Scientist: The target is a DUF488 domain-containing protein from Chloroflexota.

Target sequence: MAQTIFTVGHSSLNFMQFITLIQANNINHIVDIRSIPYSKYAPWSDKSRLPNMLLPFKIKYTYLGHKLGGKPIKKTRSPEQRNLPPQAVYNEAIKVLMELSMRSHLAIMCAEGDPGRCHRQHTIAQTLLASGTKVLHILNDGTIKEAWIEEKAPDQPRLF

Starting binder: MSEEDEEFEEEMEEKEEQISKIFAEQVDAANDEERLILAAILMAHYEVLDALENLREAAEGNPEIKKEVEDEMREHMEFMKELFKKLLEKLLQ

A model of the two together, with the target as the first chain:
Amino acid sequence: MAQTIFTVGHSSLNFMQFITLIQANNINHIVDIRSIPYSKYAPWSDKSRLPNMLLPFKIKYTYLGHKLGGKPIKKTRSPEQRNLPPQAVYNEAIKVLMELSMRSHLAIMCAEGDPGRCHRQHTIAQTLLASGTKVLHILNDGTIKEAWIEEKAPDQPRLF
Amino acid sequence: MSEEDEEFEEEMEEKEEQISKIFAEQVDAANDEERLILAAILMAHYEVLDALENLREAAEGNPEIKKEVEDEMREHMEFMKELFKKLLEKLLQ
């Protein structure tokens, strides 16, 4: 069965705008990948609030920002994670994400509205696409954009 | 941040956790229509907290006003806790 993982950025959306996007795509599980899971511009999205806001809509919340976040903040790692190579922590979290996507219609959530400016496209989507997982970005205007494979910059200019 | 600010923030976090537990029980007991009403009440609760926290930050240079705002925050949290408790009691009948 082909897996699809959605992504979304909360940007400066209010909660009603956000939940409209989520419901339109039948998302029932939000996986928060923000290294810093709070926002002055979208306070409803704070880790301490968002699970409660989602409960009435039957949407689950999982926080994975400590493993999948774009910022390498050592203070957000658990004691057992601090002694692991960063790639091993990331790979474990990707496995968890893929396992969750088999049991739910999930969207990973970050703060940035433009996937082209977010690690959800630059890093996470690249890993998922390489594994054969389809990745769909929910844009703030409600349109869907497929994640794309990013070409690696050459180490040196090509010589002809 | 001062020791007094840390104590106040810990107090508010504990109260919010109590409210969150009651809220989750209400959602579990509610039908779809009731869940939407509960969501609206929770949104209003958070908007009031944000407004009061903004006032508290603006009052940083005035201890009397800051204390008045903190007292309003405590009263709000107690009101919300009691409101959700009464709603939950109704849902479990």

All structures and binding outcomes here are computer predictions, not measurements.

Do L to F at position 42, M to R at 43 and D to A at 50 make a better binder?

Colleague: No, a far poorer one is predicted. In the parent, these helix 2 positions all meet the target: L42 touches its N52 and M53, M43 its M16 and M53, and D50 its P43 and R49. Putting a charge beside methionines may hurt, but there is no reliable pose to check.

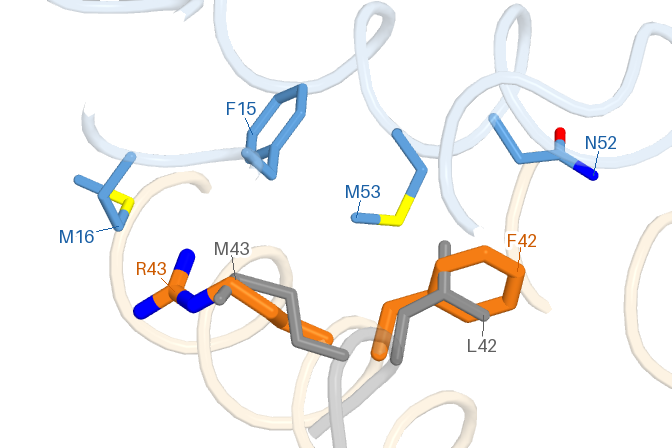
M to R at 43 and L to F at 42, with old side chains gray, new ones orange, and target F15, M16, N52 and M53 blue. Here and below, any dashes link polar atoms that lie close in one sampled model; the discussion ignores those that don't recur across predictions.

Scientist: Are M to V at position 43, Y to E at 46 and L to W at 49 an improvement or a regression?

Colleague: A large predicted regression, with no dependable placement. The parent's Y46 lies against target R49 and M53 and hydrogen-bonds to N52, while its L49 only grazes target R49. Losing the aromatic ring could be costly, though the edits aren't separated.

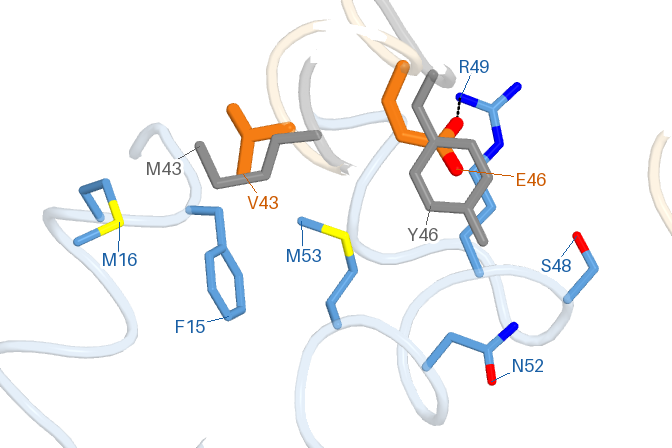
Y to E at 46 and M to V at 43, near target M16, R49, N52 and M53.

Scientist: How does M to L at position 43 rank against the parent?

Colleague: Above it in predicted binding, so it becomes the parent. Leucine keeps the contact with target M53 and gives up M16. Its less flexible side chain may suit this nonpolar patch.

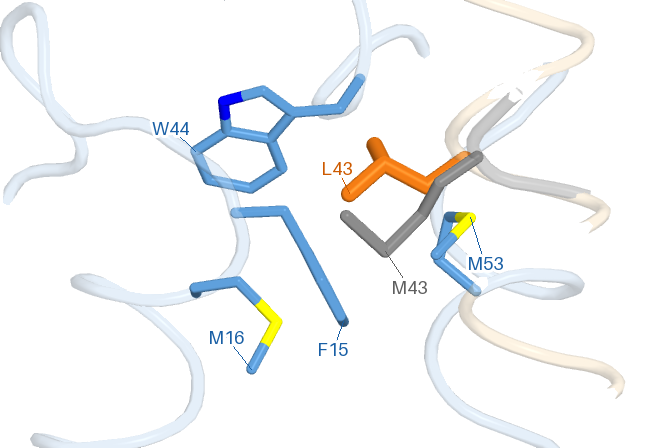
M to L at 43, near target F15, M16, W44 and M53.

Scientist: Is binding better with R to I at position 35, L to Y at 42 and D to Y at 50?

Colleague: No, it is expected to be much weaker, and the pose is uncertain. The parent's R35 rests on target P56. The tyrosines might crowd target M53 and P43, but no single edit can be blamed.

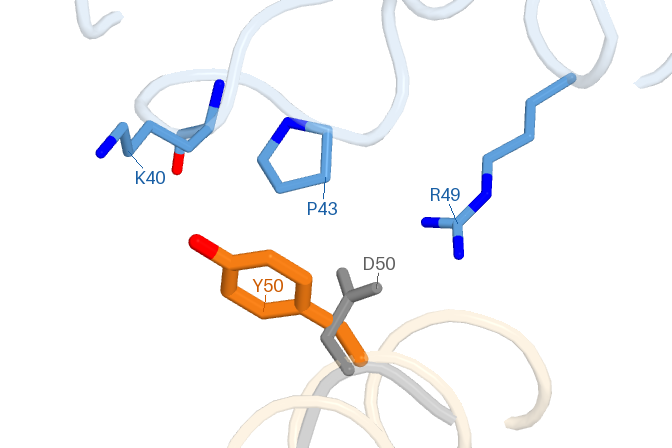
D to Y at 50, overlaid on the parent's pose, near target K40, P43 and R49.

Scientist: Do D to S at position 50 and E to G at 82 help or hurt?

Colleague: They improve predicted binding, and both carry forward. Serine still touches target P43 but loses aspartate's salt bridge to R49, which now pairs with binder E16 and E53. That exchange may help. Position 82, in helix 3, has no lasting target contact either way, though it could contribute indirectly.

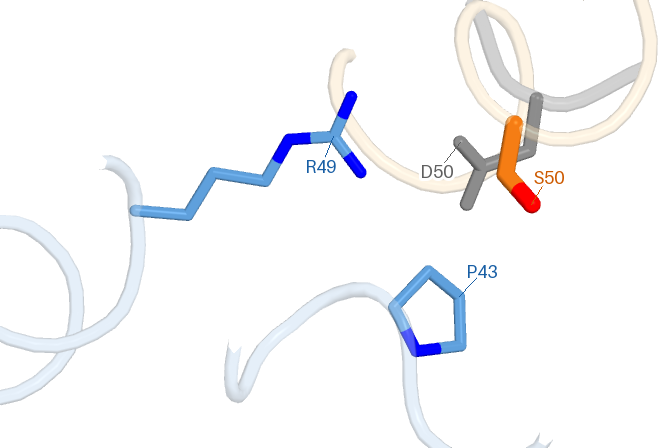
D to S at 50, near target P43 and R49.

Scientist: Where does the design with F to T at position 23 and L to M at 42 rank?

Colleague: Far below the parent in the predictions, without a trustworthy pose. Binder F23, in helix 1, lay across target N52 and P56. A small, polar threonine probably cannot cover that surface, although position 42 changes too.

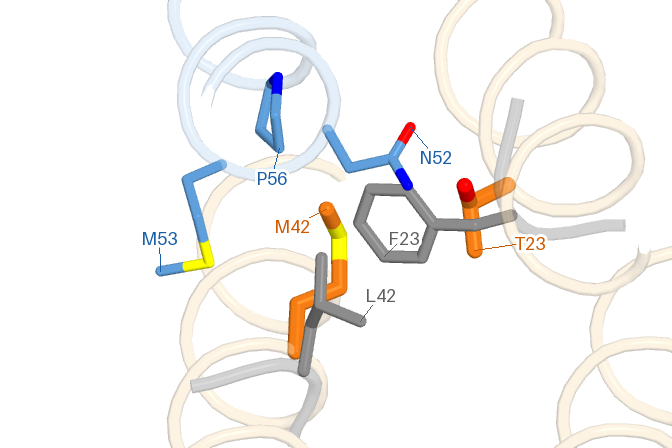
L to M at 42 and F to T at 23, near target N52, M53 and P56.

Scientist: Does R to E at position 35 give a better binder?

Colleague: No, a poorer one is predicted. Glutamate keeps the contact with target P56 and replaces a like-charge pairing with a salt bridge to target K58. That looks favorable, so the contacts don't explain the decline.

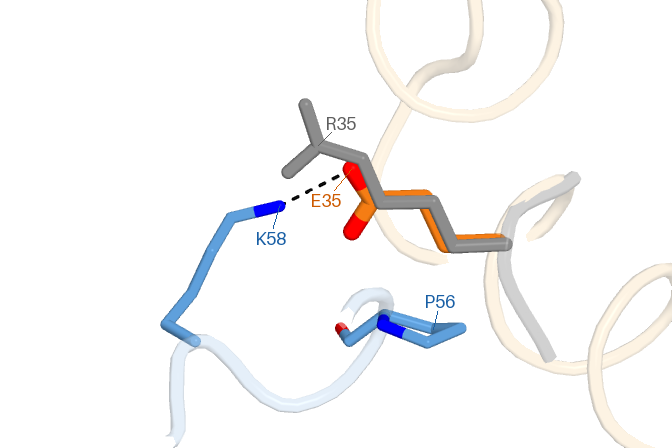
R to E at 35, near target P56 and K58.

Scientist: Are E to K at position 6, L to M at 43 and M to A at 77 a gain or a loss?

Colleague: Neither; modelled binding is on par, and the parent stays. Its L43 by now touches target F15 and M53, and methionine adds M16, while binder E16 loses its bridge to target R49. Positions 6 and 77 stay off the interface. Leucine's earlier advantage may depend on context.

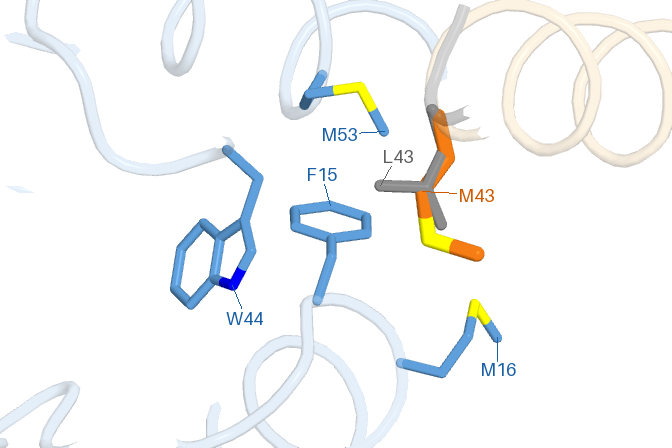
L to M at 43, near target F15, M16, W44 and M53.

Scientist: How should L to Y at position 43 be ranked?

Colleague: Level with the parent in predicted binding, so leucine stays. Tyrosine keeps target F15 and M53 and reaches W44, while binder E16 again loses its bridge. There seems to be room for a ring, but no net benefit.

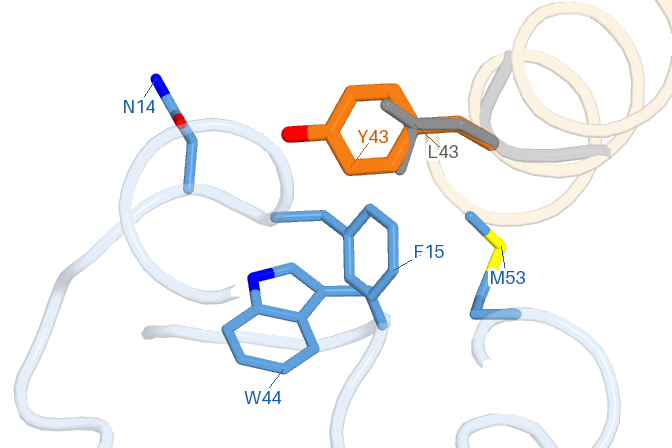
L to Y at 43, near target N14, F15, W44 and M53.

Scientist: Is the binder better with V to A at position 27, A to L at 39 and S to F at 50?

Colleague: No, it is computed to be far poorer and cannot be placed reliably. In the parent, V27 meets target L55 and P56, A39 meets target P56 and F57, and S50 meets target P43. Shrinking the first may lose packing, while enlarging the others may push the surfaces apart.

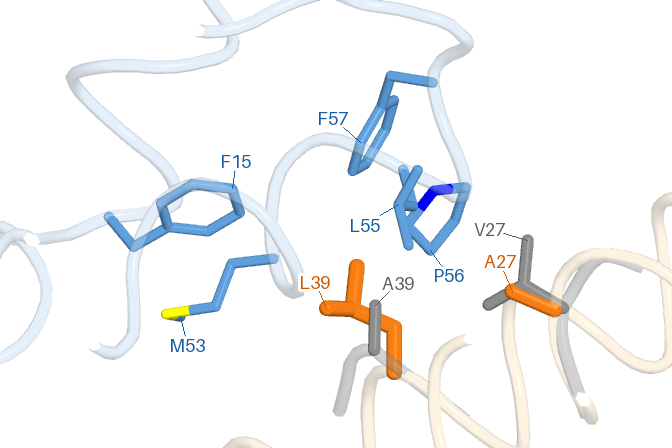
A to L at 39 and V to A at 27, near target L55, P56 and F57.

Scientist: Are F to M at position 23 and V to L at 27 an improvement or a regression?

Colleague: A large regression in predicted binding, with the pose unresolved. Both original side chains touch target P56. The replacements are still hydrophobic, which suggests that shape matters around this proline.

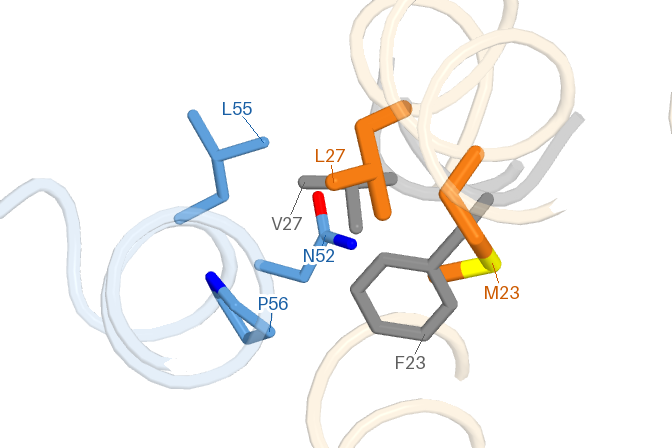
V to L at 27 and F to M at 23, near target N52, L55 and P56.

Scientist: Where do V to M at position 27, R to L at 35 and E to W at 53 put the design?

Colleague: Far below the parent, with no convincing complex predicted. Binder V27 and R35 both sat against target P56, and tryptophan cannot replace binder E53's salt bridge to target R49. Altered packing, lost charge or both could be responsible.

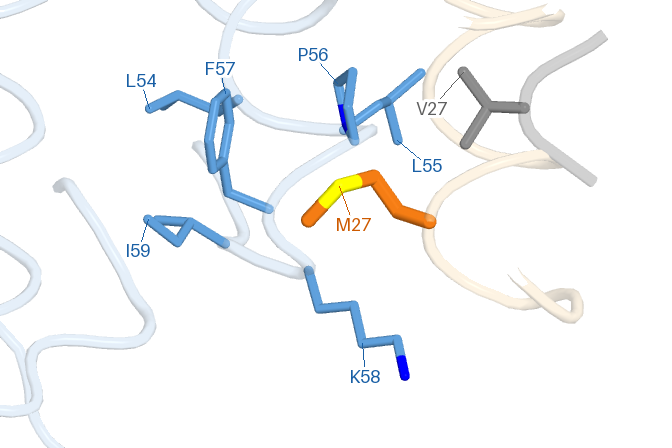
V to M at 27, overlaid on the parent's pose, near target L55, P56, F57 and K58.

Scientist: Does S to T at position 20 make a better binder?

Colleague: No, they are predicted to be on par, so serine stays. Threonine trades the hydrogen bond to target N52 for packing against it, and binder E16 loses its bridge. That hydrogen bond appears replaceable.

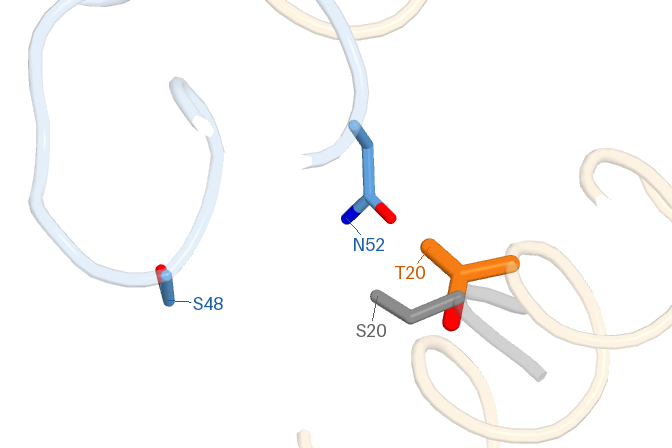
S to T at 20, near target S48 and N52.

Scientist: Are E to R at position 6, D to E at 28 and L to M at 42 a step forward or back?

Colleague: Forward in predicted binding, and all are kept. Methionine stays on target M53 but leaves N52, against which binder Y46 now packs; its flexibility may let the ring settle. Binder E16 loses its bridge. Positions 6 and 28 have no persistent target contact before or after, but methionine's share of the gain isn't isolated.

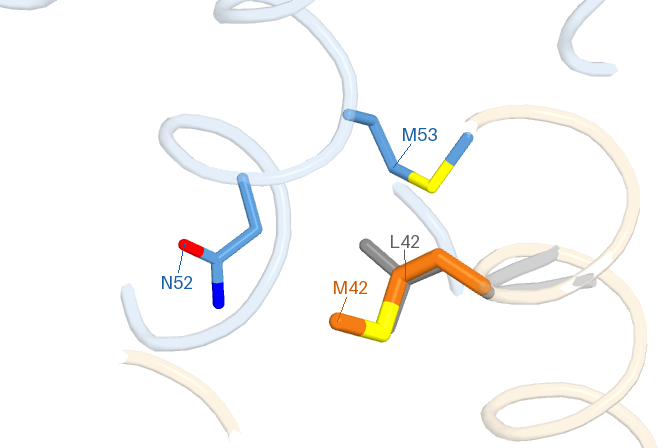
L to M at 42, near target N52 and M53.

Scientist: How do A to L at position 40, V to T at 48 and E to A at 75 rank?

Colleague: Level with the parent in modelled binding, so they aren't kept. None of these positions steadily engaged the target, and only the new leucine brushes it, at M16, probably too lightly to matter.

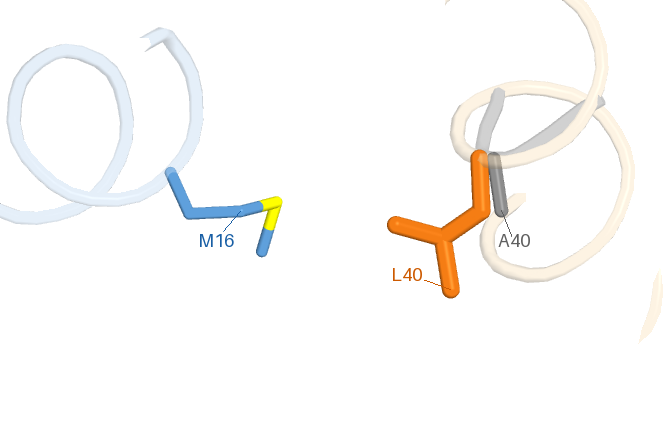
A to L at 40, near target M16.

Scientist: Which design is best overall?

Colleague: The one carrying R6, E28, M42, L43, S50 and G82. It is predicted to bind far better than the start, with a confidently modelled interface.

Final binder: MSEEDREFEEEMEEKEEQISKIFAEQVEAANDEERLILAAIMLAHYEVLSALENLREAAEGNPEIKKEVEDEMREHMEFMKGLFKKLLEKLLQ

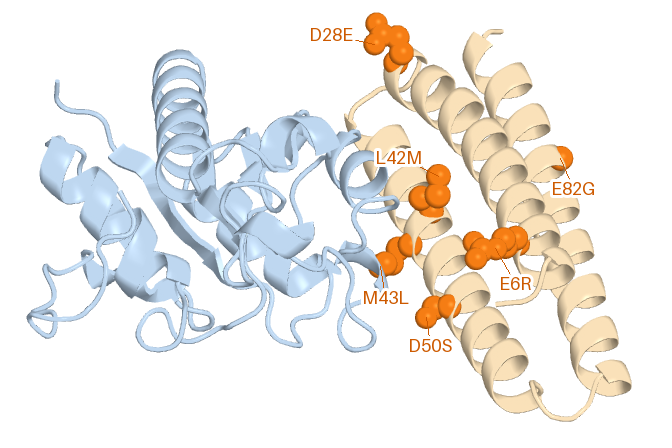
The final complex, with the target pale blue, the binder pale orange and side chains that differ from the start as orange spheres.

Scientist: What does this target want from a binder?

Colleague: The predictions favor closely fitted nonpolar side chains around target L55, P56 and F57: the binder's aromatic F23, compact V27, L36 and small A39. Binder R35 also rests there and fares better than glutamate, despite target K58 nearby.

Around target M53, they favor hydrophobic residues at binder positions 42 and 43, with 43 accepting leucine, methionine or tyrosine. Binder Y46 adds packing and a hydrogen bond to target N52, which serine or threonine at binder position 20 also meets. The best design sets a small S50 against target P43, and its acidic E53 and E57 pair with target R49 and K40, respectively.

They argue against reshaping binder positions 23 and 27, adding bulk at 39 or 50, putting rings at 42 or 53, or placing charge at 43 or 46. Those warnings come from combined edits, so each is an inference.